Student: The target is a thioesterase domain-containing protein from Filobasidiaceae.

Target sequence: MSANASSNPRPSHSSTDEDSPYTLSLAHHRRSTTVSPIYGFLLRSLIPQHSTTRGTSISHLTLAPEHLNSAGSIHGSVSATIVDWASGNALATMGSGSGASVDMHVTFLNKAKLGEVVEVRGIVDKLGRRMAFTRVEVKRVSDGELVVTAIHTKIVG

Starting nanobody: QVQLQESGGGVVGPGGSLRLACAFSGRIDDDLVIAWFRQTPGEERDFVAAISLGGGITSYGDFVEGRFTITRDNAKNTVNLQMNFLKPEDTADYYCAAFYLREHSAFKIYWGQGTQVTVSS

A model of the two together, with the target as the first chain:
């Protein structure tokens, strides 16, 4: 009398439907920073977080000199680049491609300085067949204050 | 659309070396990224290394610390991971993976079946 079946299935051993949102976020981060010079330069050190869920991407970035404007705070263009990346990362957690930007509205609320950790949260509000509606929030981990809020609409279909 | 097959896993002592290979076929173009991930039981897969086919750009996980090198063999459609100075912490199942950038309606990861690397003291 012998048992012949192993009961150790691995949910992420095959197709996208079985990959966790965290694994999808991590793969998107590594691909995007590998093939895109601007993402590679600015966001290589960004760390996707295990708290990522389907449609909500969570990542941390420690600010380094390349992220700063002349006043020592996060550069507005770096903030916009983070918004652009984060929407794509959030879409990846749902198995969606990044598509192309239709519009992006970024509101700059507070400073963030050298060595501060910011939490980047990408949120898919709606993923339709042709359009995706996303939001991005960037906040300082130390006190929870918002650095940036954004709305980013994309064509995905 | 892309098929991946790993080889080269095995058992080595600390400080040893192994060379993993990932043969790939199917839809191959310049926006394809080939990567290695590793996984220990009960944990999520962790990034090891990646190479873009369109420019040969490489990246590595922080724990690699210069010990691993990812390369492409253009003649054989393989990507190799040379692993040197192996530590017991490197013991894991190693998976080859592929991603396309231009999949507008889907983001898909294509996985190989994995190859076991064991570093025993």
């Amino acid at each position: 009398m012998s048992a012949n079946a192993s009961s150790n299935p691995r949910p992420s051993h095959s197709s996208t439907d079985e990959d966790s949102p965290y694994t999808l976020s991590l793969a998107h981060h590594r691909r995007s920073t590998t093939v895109s010079p601007i993402y590679g330069f600015l966001l290589r050190s960004l760390i996707p977080q295990h708290s990522t869920t389907r449609g909500t991407s969570i990542s941390h970035l420690t600010l380094a000199p390349e992220h700063l404007n002349s006043a020592g705070s996060i550069h507005g263009s770096v903030s916009a680049t983070i918004v652009d990346w984060a929407s794509g990362n959030a879409l990846a957690t749902m198995g969606s491609g990044s598509g192309a930007s239709v519009d992006m509205h970024v509101t700059f609320l507070n400073k963030a300085k050298l060595g501060e950790v910011v939490e980047v949260r990408g949120i898919v509000d709606k993923l339709g067949r042709r359009m995706a509606f996303t939001r991005v929030e960037v906040k300082r981990v130390s006190d929870g204050e918002l650095v940036v809020t954004a709305i980013h609409t994309k064509i995905v279909g | 659309q892309v098929q991946l097959q790993e080889s080269g896993g095995g058992v080595v002592g600390p400080g040893g070396s192994l060379r993993l290979a990932c043969a790939f076929s199917g839809r191959i173009d310049d926006d394809l990224v080939i990567a290695w991930f590793r996984q220990t039981p009960g944990e999520e897969r962790d990034f090891v290394a990646a190479i873009s086919l369109g420019g040969g750009i490489t990246s590595y996980g922080d724990f690699v610390e210069g010990r691993f090198t990812i390369t492409r063999d253009n003649a054989k459609n393989t990507v190799n991971l040379q692993m040197n100075f192996l530590k017991p912490e490197d013991t894991a199942d190693y998976y080859c993976a592929a991603f396309y950038l231009r999949e507008h309606s889907a983001f898909k990861i294509y996985w190989g079946q994995g190859t076991q690397v064991t570093v025993s003291s």

Tutor: All the structures and binding outcomes we discuss are computed predictions, not measurements.

Student: Numbering each chain sequentially, what do you predict for Lys108Gly in the binder's CDR3?

Tutor: Probably weaker engagement. Neither lysine nor glycine makes a steady target contact, yet the binder adopts a different pose. Glycine may loosen the loop, but the contacts don't explain the loss.

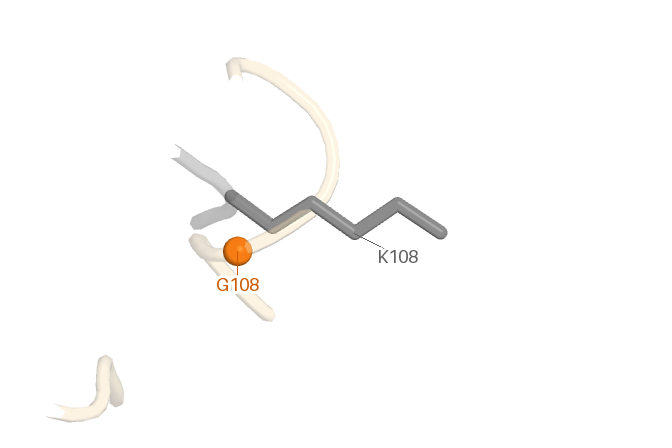
Lys108Gly, with no target residue near enough to draw; close-ups show the old side chain in gray, the new in orange and target residues in blue. Only one of the repeated predictions is pictured each time, with dashes for its possible hydrogen bonds; a bond that most other predictions lack is treated as absent in the text.

Student: If Glu103Trp were made in CDR3, would binding suffer?

Tutor: No, it is predicted to hold about steady. Glutamate only grazes target Gly97, and tryptophan finds no lasting partner, so its large ring seems to add nothing. Binder Tyr100 loses its backbone hydrogen bond to target Arg31, at little apparent cost. We keep the starting design as the parent.

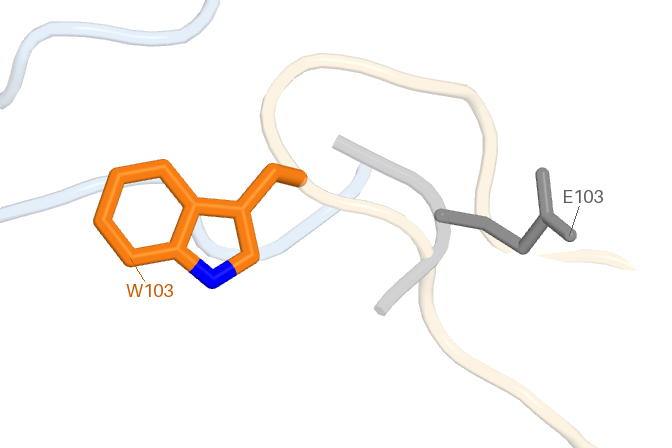
Glu103Trp, with no target residue close enough to show.

Student: What consequence does Glu103Ser have?

Tutor: Predicted binding becomes weaker. Serine trades the faint touch on target Gly97 for a backbone hydrogen bond to target Arg31. That sounds favorable, so the contacts leave this result unexplained.

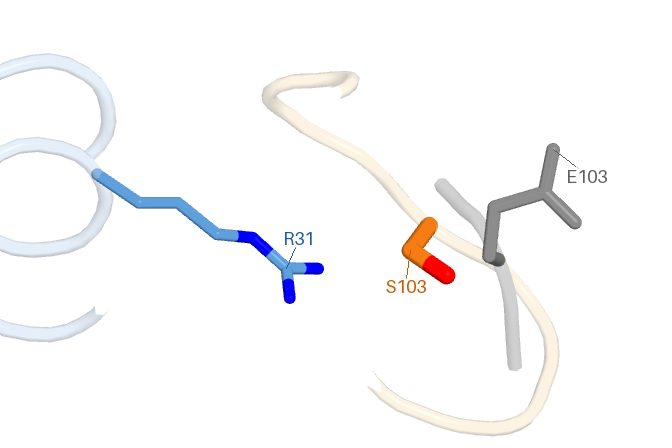
Glu103Ser beside target Arg31.

Student: Could Phe99Gly, also in CDR3, boost affinity?

Tutor: No, it likely reduces binding sharply. The phenylalanine ring rests against Ala27 and Arg31 on a target helix. Glycine removes that packing surface, and the model can no longer place the binder reliably, suggesting that the ring is an anchor.

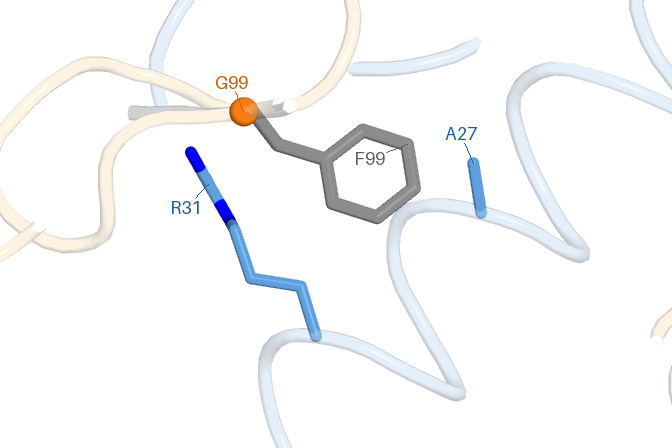
Phe99Gly laid onto the parent's pose, with target Ala27 and Arg31.

Student: What do you predict for Val33Arg in CDR1?

Tutor: Probably much weaker engagement. Valine lightly brushes target Arg31 and Val35, whereas arginine yields no trustworthy pose. A long, positive side chain is plausibly crowded and repelled near the target's Arg30 and Arg31.

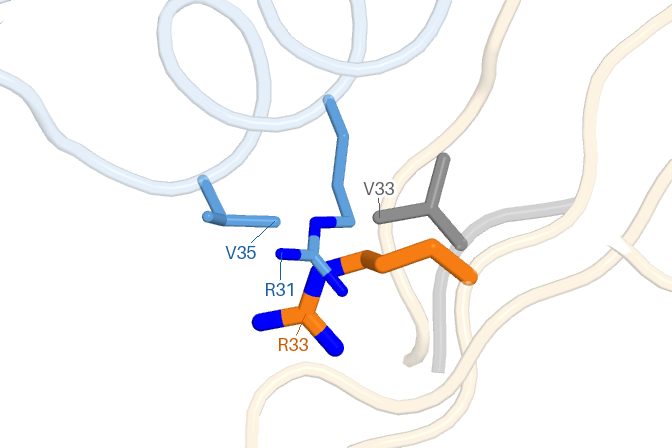
Val33Arg laid onto the parent's pose, with target Arg31 and Val35.

Student: Would binding suffer with Val33Asp?

Tutor: No, it is predicted to improve. In place of valine's marginal contacts, aspartate forms a salt bridge with target Arg30. That arginine also gains packing from binder Ala50 and a backbone hydrogen bond from binder Ile57. Binder Asp46 adds a hydrogen bond to target Tyr22, although the Tyr100 bond to target Arg31 disappears. A short, negative side chain appears to suit this positive patch, and the variant becomes the parent.

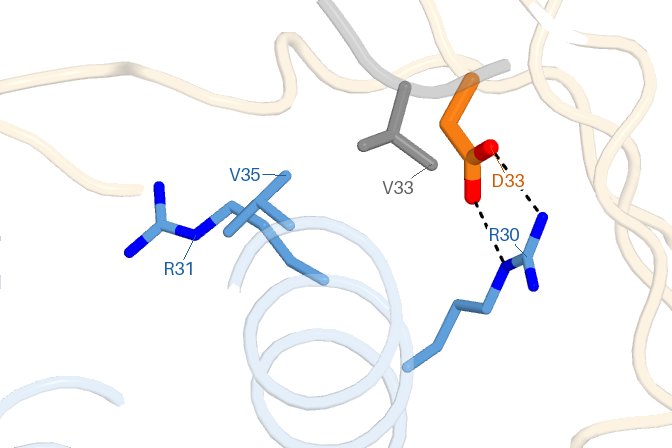
Val33Asp with target Arg30, Arg31 and Val35.

Student: What does Ile109Arg in CDR3 do to binding?

Tutor: Predicted binding becomes far weaker. Isoleucine lies against target Leu24 and Ala27, and with arginine there is no dependable pose. This nonpolar patch probably offers a charged group nothing in exchange for the water it must shed.

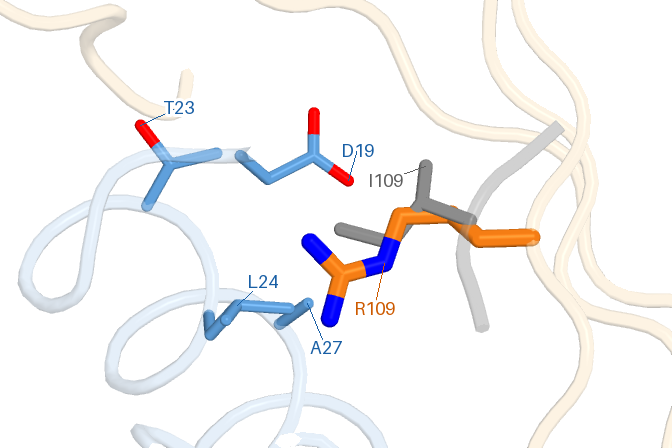
Ile109Arg laid onto the parent's pose, with target Asp19, Thr23, Leu24 and Ala27.

Student: Could Leu101Tyr in CDR3 strengthen binding?

Tutor: No, it likely reduces it. Leucine packs against target Arg31 and Val35. Tyrosine keeps Arg31, reaches target Gly97 and hydrogen-bonds to the backbone of target Ser98. The pose shifts, bringing binder His104 onto target Gly99 and binder Lys108 onto target Thr16. However, binder Asp33, Ala50 and Ile57 lose their links to target Arg30, which seem to be worth more than the new contacts.

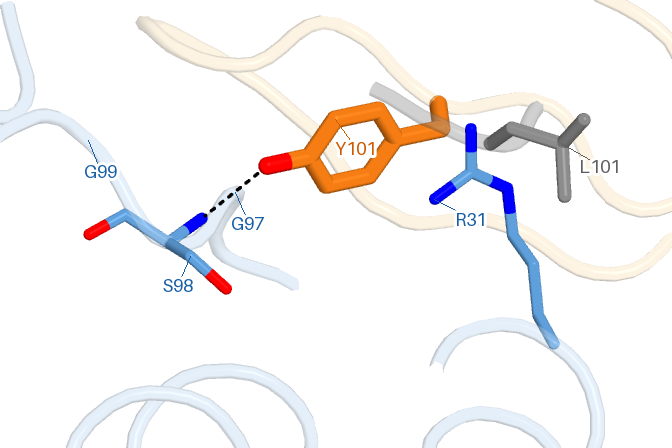
Leu101Tyr with target Arg31, Gly97, Ser98 and Gly99.

Student: What do you expect from Phe99Val?

Tutor: Probably weaker engagement. In this parent, the ring covers target Ala27, Arg30 and Arg31, while valine only skims Ala27 and Arg31. The binder moves, gaining hydrogen bonds from its Ser59 to target Thr34 and from its Tyr60 backbone to target Arg30, but losing the same three Arg30 links. Together with the glycine variant, this suggests that position 99 needs bulk.

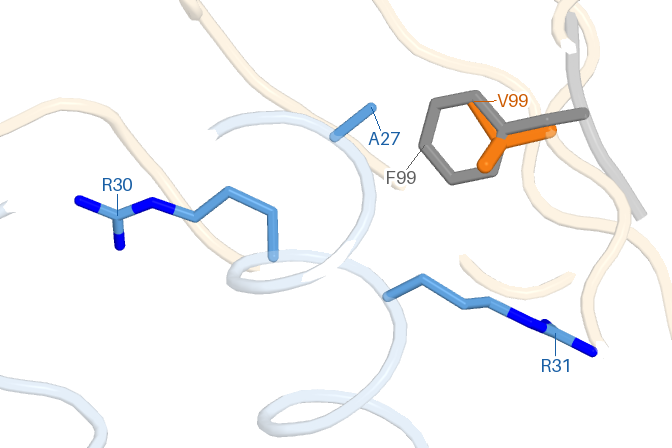
Phe99Val with target Ala27, Arg30 and Arg31.

Student: If Asp33Tyr were made, would binding suffer?

Tutor: Yes, severely, according to the prediction. Tyrosine cannot replace aspartate's salt bridge to target Arg30, and no convincing pose emerges. Lost charge is unlikely to be the whole reason, since neutral valine supports a pose. Tyrosine, like arginine, may simply be too large here.

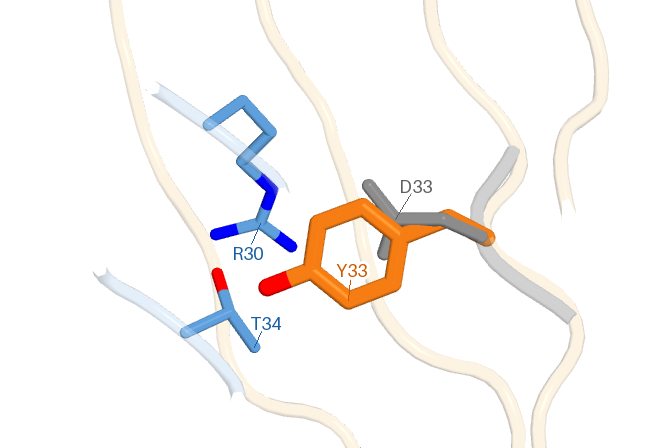
Asp33Tyr laid onto the parent's pose, with target Arg30 and Thr34.

Student: What consequence does Ser59Lys in CDR2 have?

Tutor: Modelled binding becomes weaker. Serine nestles against target Arg30 and hydrogen-bonds to it. Lysine lies against target Thr34 instead, the pose shifts, and binder Asp33, Ala50 and Ile57 again lose their hold on Arg30. Its length and positive charge probably make it a poor neighbor for that arginine.

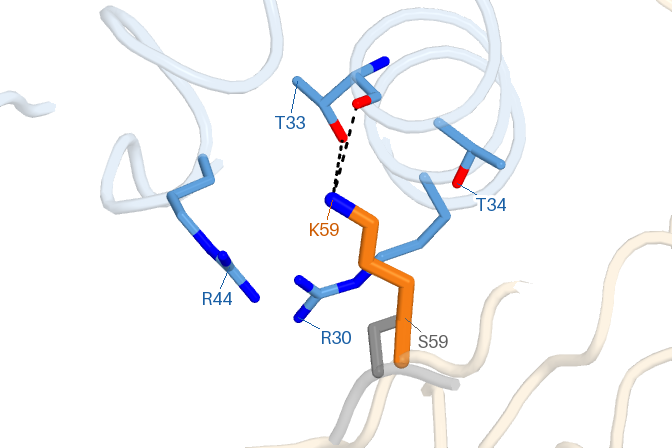
Ser59Lys with target Arg30, Thr33, Thr34 and Arg44.

Student: Could Ala106Asn in CDR3 boost affinity?

Tutor: No, it likely lowers it. Alanine lightly touches the target loop at Gly95, Ser96 and Gly97, whereas asparagine grazes only Gly95. A small residue may fit this loop better, though such faint contacts are thin evidence.

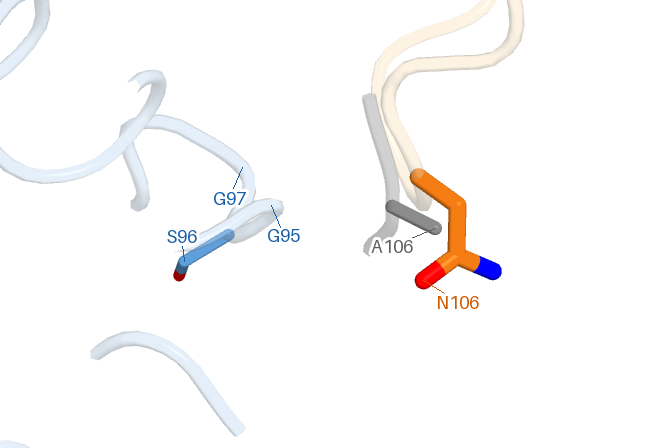
Ala106Asn with target Gly95, Ser96 and Gly97.

Student: What is your prediction for Tyr100Ile in CDR3?

Tutor: Probably weaker engagement. Tyrosine only brushes target Arg31 in this parent, and isoleucine has no steady contact. The pose shifts, and binder Tyr95 meets target His13. Tyrosine might help shape CDR3, but the contacts alone give no clear reason.

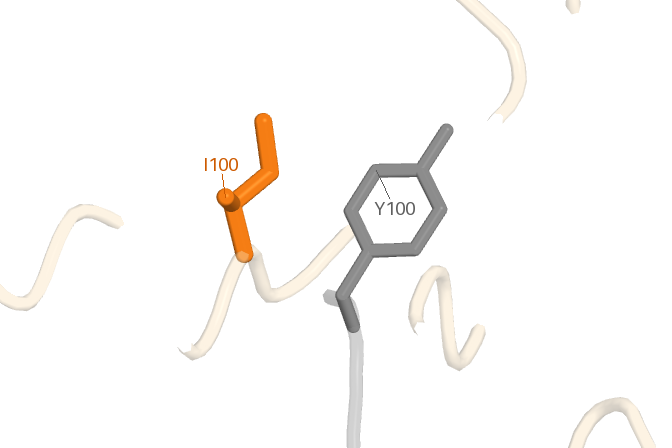
Tyr100Ile, with no target residue within drawing distance.

Student: Would binding suffer with Ala50Glu in the binder's CDR2?

Tutor: Yes, it is predicted to suffer greatly. Alanine packs against target Arg30, but glutamate hydrogen-bonds to target Thr34 instead. The pose moves, and binder Ser59 loses its hydrogen bond to Arg30. Despite its complementary charge, glutamate probably needs more room than this spot offers.

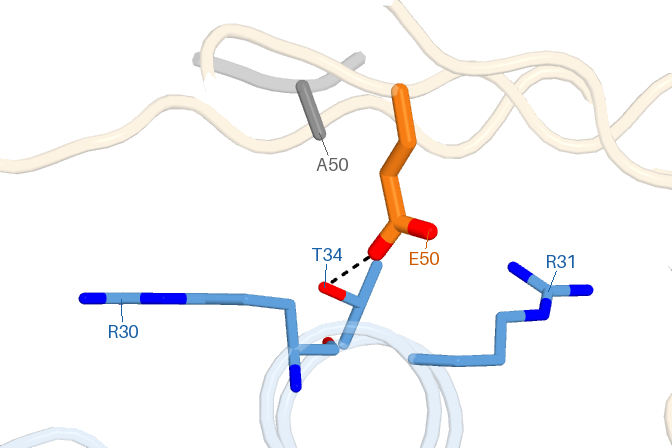
Ala50Glu with target Arg30, Arg31 and Thr34.

Student: What does Phe107Ile in CDR3 do to binding?

Tutor: Predicted binding becomes far stronger. Phenylalanine contacts target Leu24, Ala27, His28, Arg31 and Ala92, with a backbone-to-backbone hydrogen bond to target Gly95. Isoleucine keeps only Ala27 and His28. However, the pose shifts: binder Asp46 packs against and hydrogen-bonds to target His50, and binder Tyr100 regains its backbone bond to target Arg31. The smaller hydrophobic side chain may let the whole binder seat better. This substitution is kept.

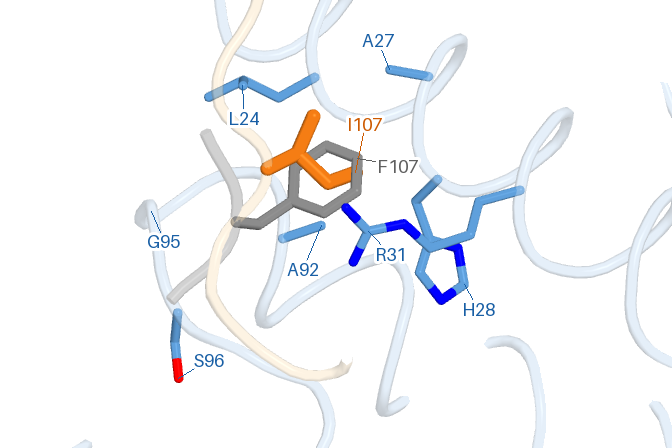
Phe107Ile with target Leu24, Ala27, His28, Arg31, Ala92, Gly95 and Ser96.

Student: Which design is best overall?

Tutor: Val33Asp + Phe107Ile, which has a confidently modelled interface and is predicted to bind far better than the starting nanobody.

Final sequence: QVQLQESGGGVVGPGGSLRLACAFSGRIDDDLDIAWFRQTPGEERDFVAAISLGGGITSYGDFVEGRFTITRDNAKNTVNLQMNFLKPEDTADYYCAAFYLREHSAIKIYWGQGTQVTVSS

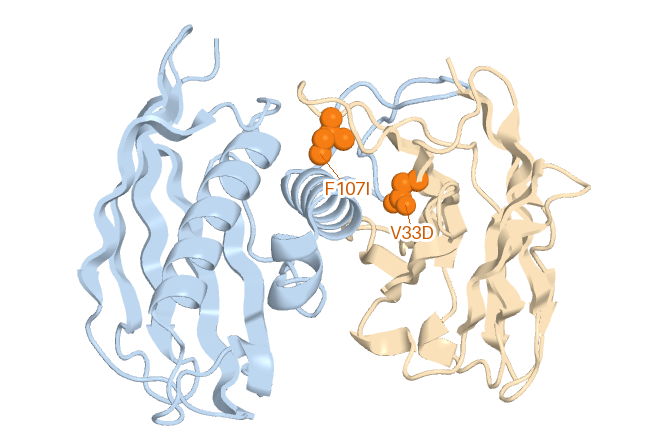
The final complex, with the target pale blue, the binder pale orange and the side chains of Val33Asp + Phe107Ile as orange spheres.

Student: So what does this target want from a binder?

Tutor: The predictions favor a close fit around the target's helical Arg30 and Arg31. Arg30 takes a short acidic residue at binder position 33, a small alanine at 50, the backbone of Ile57 and a small hydrogen-bonding serine at 59. Arg31 takes backbone hydrogen bonds from CDR3 residues Tyr100, Leu101, Glu103 and Ser105.

Around target Ala27, they favor hydrophobic packing, with a large ring at binder position 99 and a more compact isoleucine at 107. Position 109 does better with isoleucine than with arginine. The binder's framework extends the interface, with Phe37, Glu44, Asp46, Phe47 and Trp111 covering target Asp19, Tyr22, Thr23, Leu26 and His50, though no variant tests those positions.

The predictions argue against positive charge at binder positions 33, 59 and 109, bulky residues at 33 and 50, shrinking 99, and enlarging 101 or 106. Even Tyr100 and Lys108, whose side chains show little contact, are costly to replace in the variants tried. New contacts count for little when they come at the expense of the grip on target Arg30.